Fitting a nanobody to a helical site on a No apical meristem-associated protein

How can a binder cover nonpolar side chains when charged and polar ones sit right beside them? Burying a greasy patch is favorable, but a polar group that loses its water needs a new partner. That is the problem posed by this largely helical site on the No apical meristem-associated C-terminal domain-containing protein of Digitaria exilis. All structures and outcomes here are the expectations of a structure prediction model, and real binding may differ.

The target sequence, which may be one domain of the protein: MPKDGDKTGMPKERPIGAKEAKKQRSGKCKARDDDASLNEDLKNYIALQATTKQRHEEYLKTKKRISSDKVEAARLGRETALVKAYQKLISMDTKEMTEEMRAEHAIGLKIIRGKLDDNTN

The starting nanobody (VHH): QVQLQESGGGLVQPGGSLRLSCAASGSIGRIILMGWYRQVPGKERELVATIFGRRGIFFADSARGRFTISRGNAKNTVYLQMNNLKPEDTAVYYCWSFYRGGGLQETWGQGTQVTVSS

Residues are numbered sequentially along each chain, not by an antibody scheme. Every substitution is in the binder, and each variant is built on and compared with the running best, initially the starting design.

Binder E106, in the CDR3 loop, forms a salt bridge with target R113. What happens when E106→D shortens it?

Result: The prediction puts the two about level, and the running best stays. D106 keeps the salt bridge, so either acid appears able to reach.

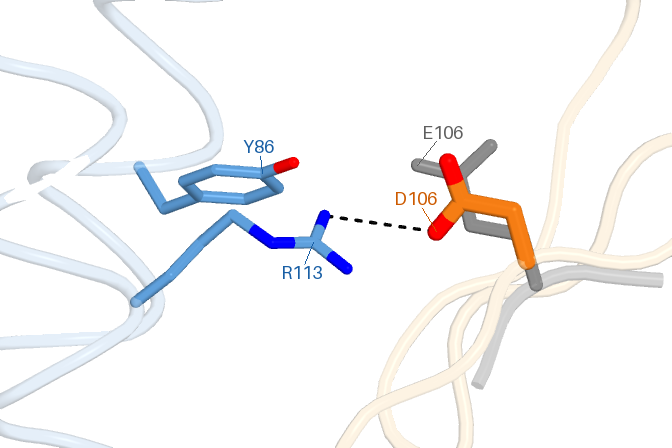
E106→D near target Y86 and R113, with the old side chain gray, the new one orange and target residues blue. Only one of the repeated predictions is pictured each time, with dashes for its possible hydrogen bonds; the text goes by what most predictions agree on, which may be fewer bonds.

Binder I32 in CDR1 touches target V83. In CDR2, T50 hydrogen-bonds to target Q87 and F52 rests on target T80 and V83, while L104 in CDR3 meets target R113, L116 and D117. How do I32→F, T50→L, F52→Y and L104→H fare together?

Result: The variant comes out far behind, and the model cannot place it reliably. Leucine cannot make the threonine's hydrogen bond, but any of the substitutions could be responsible.

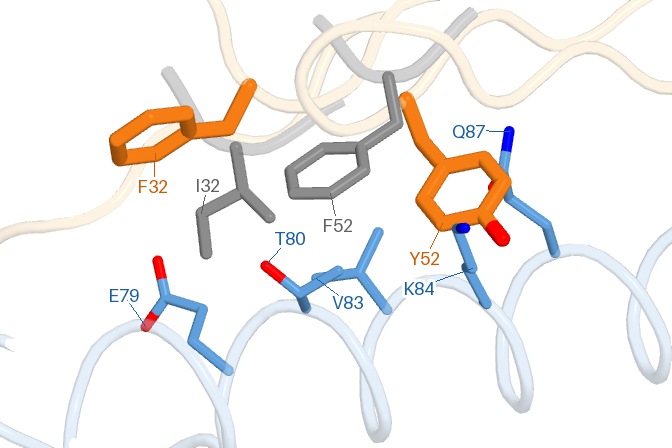
F52→Y and I32→F near target E79, T80, V83, K84 and Q87.

Binder L33 in CDR1 lies against target V83, Y86 and Q87, and F58 in CDR2 against target Q87 and K88. What if L33→F adds bulk while F58→V removes it?

Result: This pair falls behind in the prediction, with no dependable binding arrangement. A ring may crowd position 33, or valine may cover too little at 58.

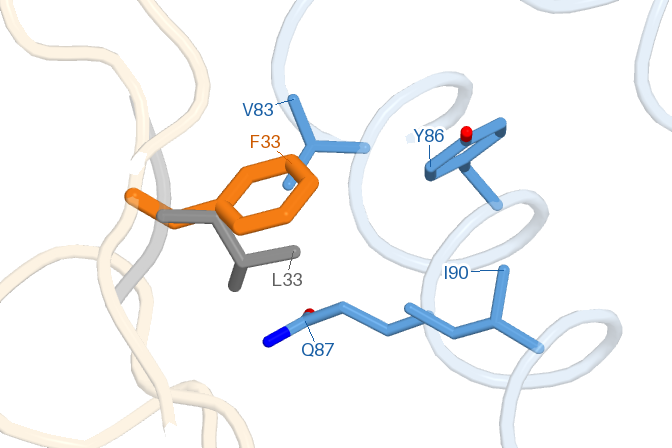
L33→F near target V83, Y86, Q87 and I90.

The same binder residues, which both touch target Q87, can instead become more polar. What do L33→N and F58→Y do?

Result: They come out behind, and the binder shifts. N33 hydrogen-bonds to target Q87 and Y58 reaches target S91, but N33 no longer touches target Y86, and binder G56 loses its backbone hydrogen bond to Q87. A new hydrogen bond need not repay what is disturbed around it.

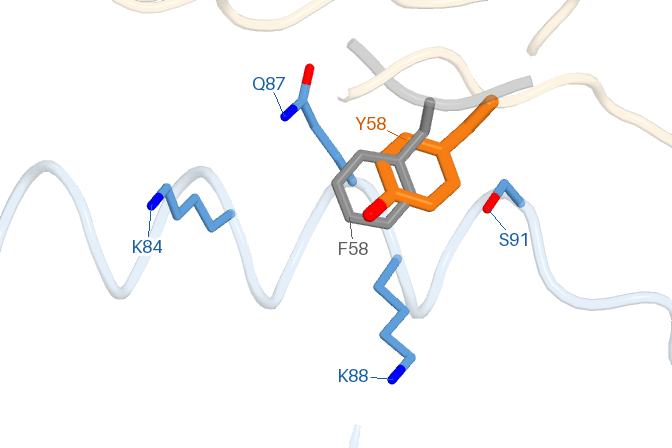
F58→Y near target K84, Q87, K88 and S91.

Binder I32 touches only target V83. Does I32→L, which moves the side chain's branch outward, make a difference?

Result: Leucine comes out ahead and becomes the running best. It keeps V83 and also reaches target E79, suggesting that its shape suits this stretch of helix. Elsewhere, binder F52 gains target K84 and F58 gains target S91, while framework L47 loses target I90.

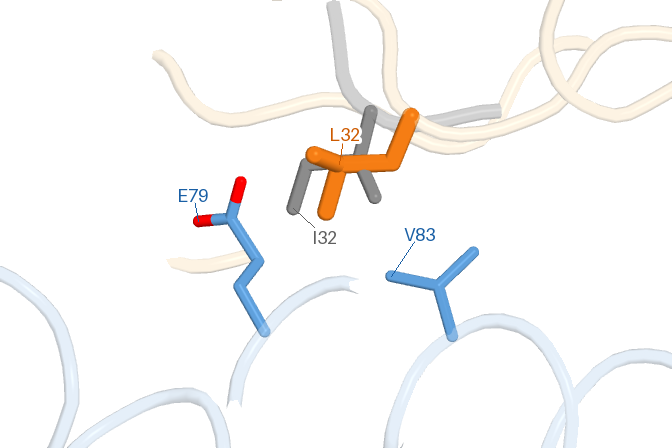
I32→L near target E79 and V83.

Binder L33 now sits against target V83 and Q87. What follows from L33→S?

Result: The prediction leaves serine far behind, without a reliable placement. A small polar side chain probably fails to cover the nonpolar V83.

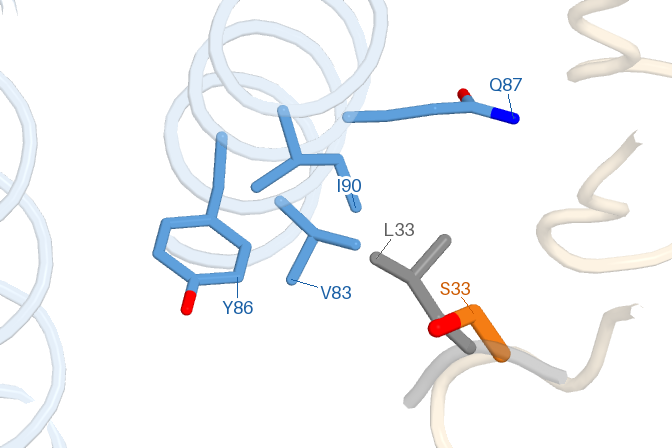
L33→S near target V83, Y86, Q87 and I90.

How about L33→R, which offers the same target residues, V83 and Q87, a long chain with a charged tip?

Result: It too lands far behind, its position uncertain. Burying a charge beside V83 is probably costly, and together these variants suggest that position 33 prefers a medium-sized aliphatic residue.

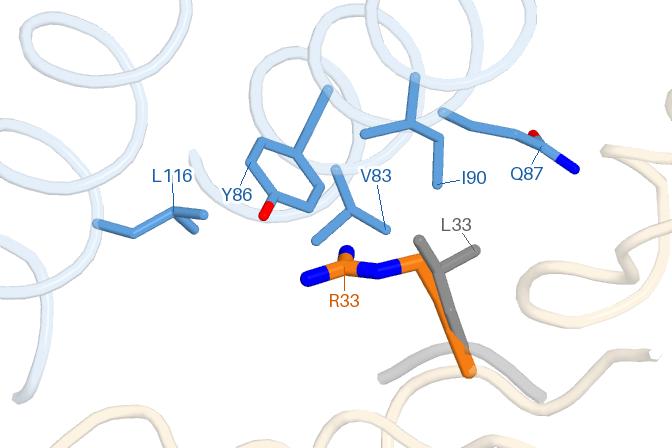
L33→R near target V83, Y86, Q87, I90 and L116.

Binder L104 touches target R113, L116 and D117, which are respectively positive, nonpolar and negative. How does L104→R fare among them?

Result: Arginine comes out behind. It makes no lasting contact with the target, and binder R100 loses its hydrogen bond to the backbone of target L116. Repulsion from R113 may outweigh attraction to D117.

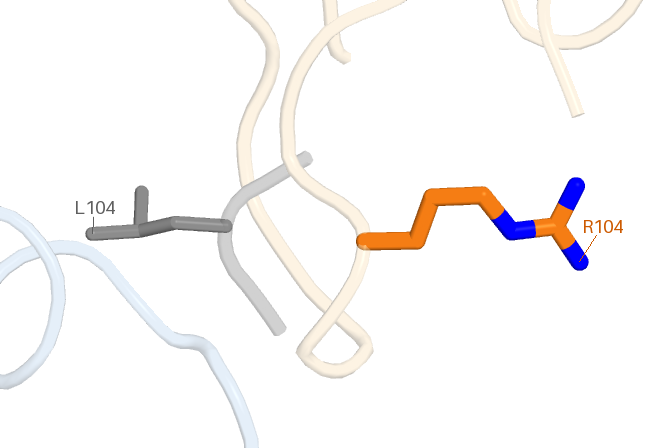
A close-up of L104→R in the binder.

Binder L32 touches target E79 and V83, and L33 touches target V83 and Q87. What comes of L32→Y with L33→I?

Result: The pair moves ahead in the prediction and is the new running best. Y32 hydrogen-bonds to E79, keeps V83 and extends to target L116, while I33 preserves the leucine's contacts. Binder R100 switches its salt bridge from target E79 to D117. Tyrosine plausibly suits this mixed surface by offering both a ring and a hydroxyl, though its effect is not separated from that of I33.

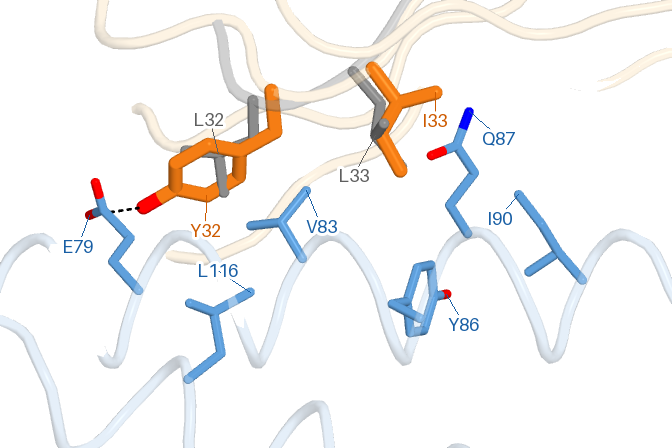
L33→I and L32→Y near target E79, V83, Y86, Q87, I90 and L116.

Binder Q105 in CDR3 has no persistent contact with the target. Does Q105→R matter?

Result: The prediction is essentially unchanged, and the running best stays. Arginine finds no steady partner either.

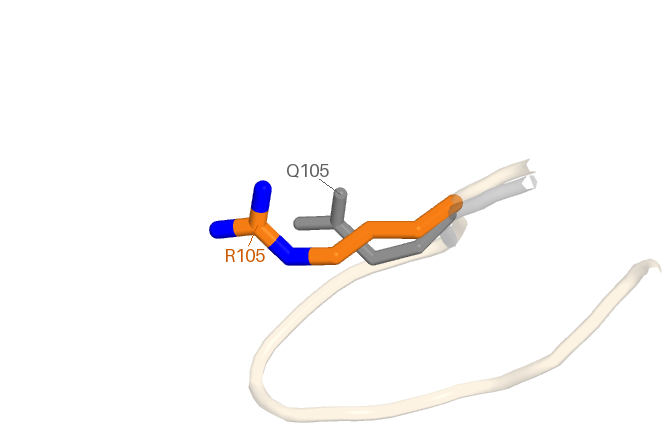
A close-up of Q105→R in the binder.

In CDR2, the backbone of binder G56 hydrogen-bonds to target Q87, and F58 rests on target S91. In CDR3, G103 grazes target D117, and L104 touches target R113, L116 and D117. What is the combined effect of G56→R, F58→Y, G103→S and L104→A?

Result: The variant comes out ahead, and all four substitutions are carried forward. Y58 adds a hydrogen bond to the backbone of S91. A104 still touches R113 and L116 and bonds to D117 through its backbone, perhaps because a smaller side chain lets the loop settle closer. S103 only grazes D117, and R56 keeps the Q87 bond while lying against the like-charged target K84. No single substitution can be credited.

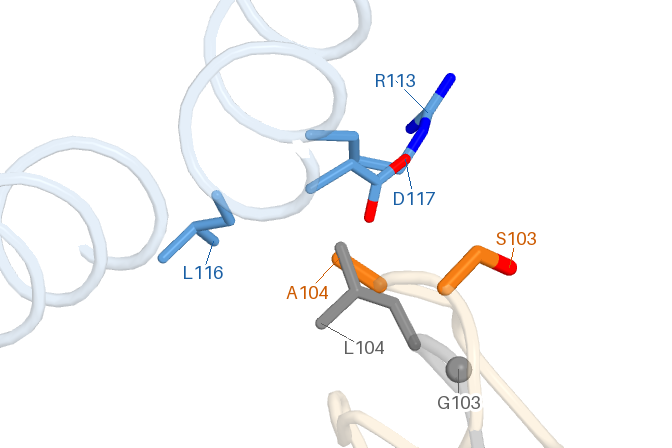
L104→A and G103→S near target R113, L116 and D117.

Binder Y32 hydrogen-bonds to target E79 and touches target V83 and L116. What does Y32→V do?

Result: Valine ends up far behind, and no trustworthy complex emerges. It lacks the hydroxyl and is probably too short to span these residues.

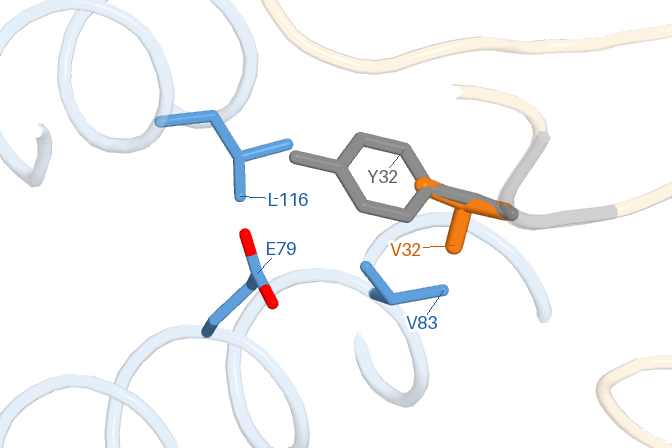
Y32→V near target E79, V83 and L116.

Binder R30 in CDR1 forms a salt bridge with target E79, T50 hydrogen-bonds to target Q87, and Y58 to target S91. F98 in CDR3 lies against target Y86, R113 and L116. What happens with R30→E, T50→F, Y58→I and F98→A?

Result: The prediction drops far behind, and the binder docks differently. E30 has no steady contact, F50 meets target V83, I58 moves to target L76, E79, T80 and V83, and A98 keeps only Y86. Losing several polar anchors and a large ring together probably undoes the original arrangement.

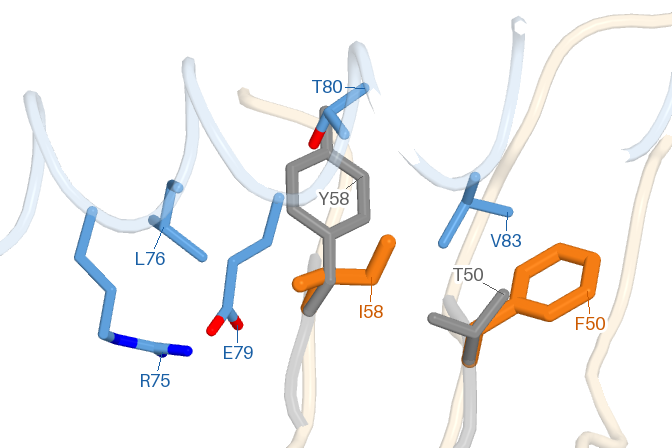
Y58→I and T50→F near target R75, L76, E79, T80 and V83.

Binder F52 covers target T80, V83 and K84, I57 brushes target Q87, and Y58 bonds to target S91. R100 pairs with target D117, bonds to the backbone of target L116 and touches target T120. How do F52→Y, I57→L, Y58→K and R100→G fare?

Result: Together they come out far behind, with no reliable placement. Glycine removes the side chain that reached toward D117, a plausible cost, but the other substitutions may contribute.

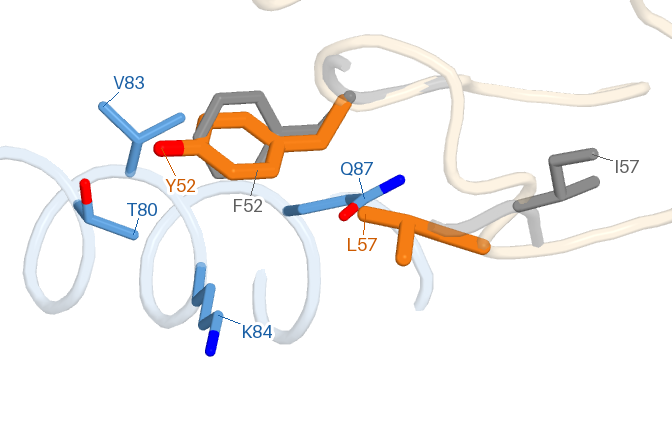
F52→Y and I57→L near target T80, V83, K84 and Q87.

In the running best, binder E106 lies against target Y86 and hydrogen-bonds to it. What changes when E106→Q keeps the shape and removes the charge?

Result: Glutamine trails far behind in the prediction, and the model cannot settle on a complex. An amide can still hydrogen-bond, so the charge probably matters, perhaps by strengthening the bond to Y86 or attracting nearby target R113.

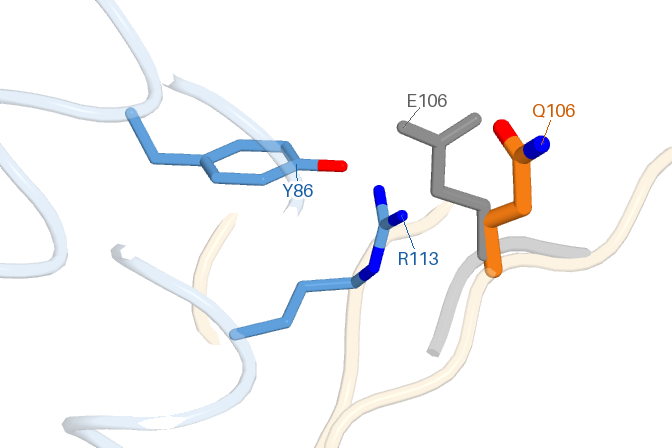
E106→Q near target Y86 and R113.

And E106→M, which replaces the acid beside target Y86 with a flexible nonpolar chain?

Result: Methionine also comes out far behind, with its docking uncertain. Since aspartate was tolerated in the starting design, negative charge seems more important here than length.

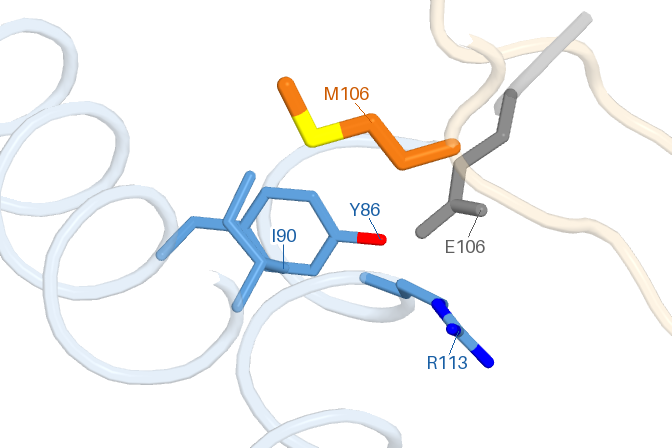
E106→M near target Y86, I90 and R113.

Binder R56 lies against the positively charged target K84, and its backbone bonds to target Q87. What does reversing the charge with R56→D do?

Result: The two come out about even, so R56 stays. D56 forms a salt bridge with K84 and keeps the backbone bond. The contacts do not explain why the bridge brings no gain, though water may screen the charges.

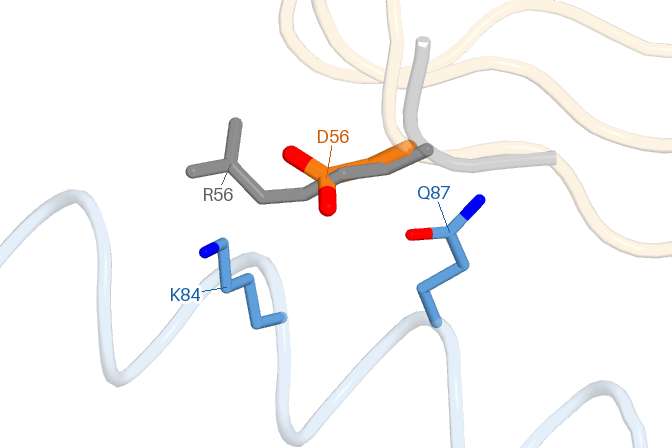
R56→D near target K84 and Q87.

Binder R30 and Y32 both engage target E79, by a salt bridge and a hydrogen bond respectively. How do the conservative substitutions R30→K and Y32→F fare?

Result: The prediction puts them far behind and gives no dependable placement. Phenylalanine lacks the hydroxyl, and lysine offers fewer hydrogen-bond donors than arginine, so either or both may loosen the modelled hold on E79.

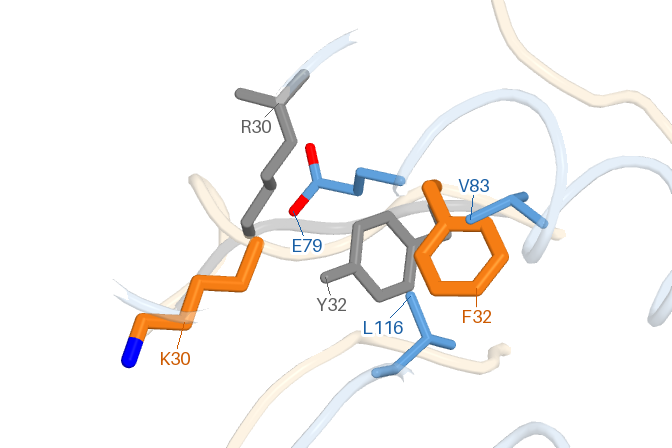
Y32→F and R30→K near target E79, V83 and L116.

The overall best design carries I32→Y (by way of leucine), L33→I, G56→R, F58→Y, G103→S and L104→A. It comes out far ahead of the start in the prediction, and its interface is modelled with confidence.

Its sequence: QVQLQESGGGLVQPGGSLRLSCAASGSIGRIYIMGWYRQVPGKERELVATIFGRRRIYFADSARGRFTISRGNAKNTVYLQMNNLKPEDTAVYYCWSFYRGGSAQETWGQGTQVTVSS

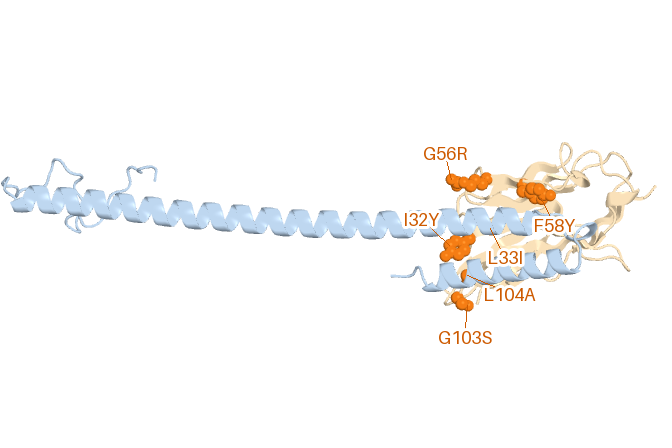
The whole final complex, with the target pale blue, the binder pale orange and side chains that differ from the start as orange spheres.

What, then, does this target want? The predictions favor nonpolar cover over target V83, Y86, I90 and L116, supplied by binder Y32, I33, F52, W96 and F98. Position 32 does best with a long side chain, tyrosine in the best design, and 33 with leucine or isoleucine. They also favor an acid at binder 106, near target Y86 and R113.

The other polar partners of the best design are binder R30 for target E79, T50 for Q87, Y58 for S91, R100 for D117 and framework E46 for K95, though none was changed alone. Binder 104 accommodates leucine or alanine, while the charges tried at 56 and 105 make little difference. The predictions argue against valine at 32, serine or arginine at 33, arginine at 104, and a neutral side chain at 106.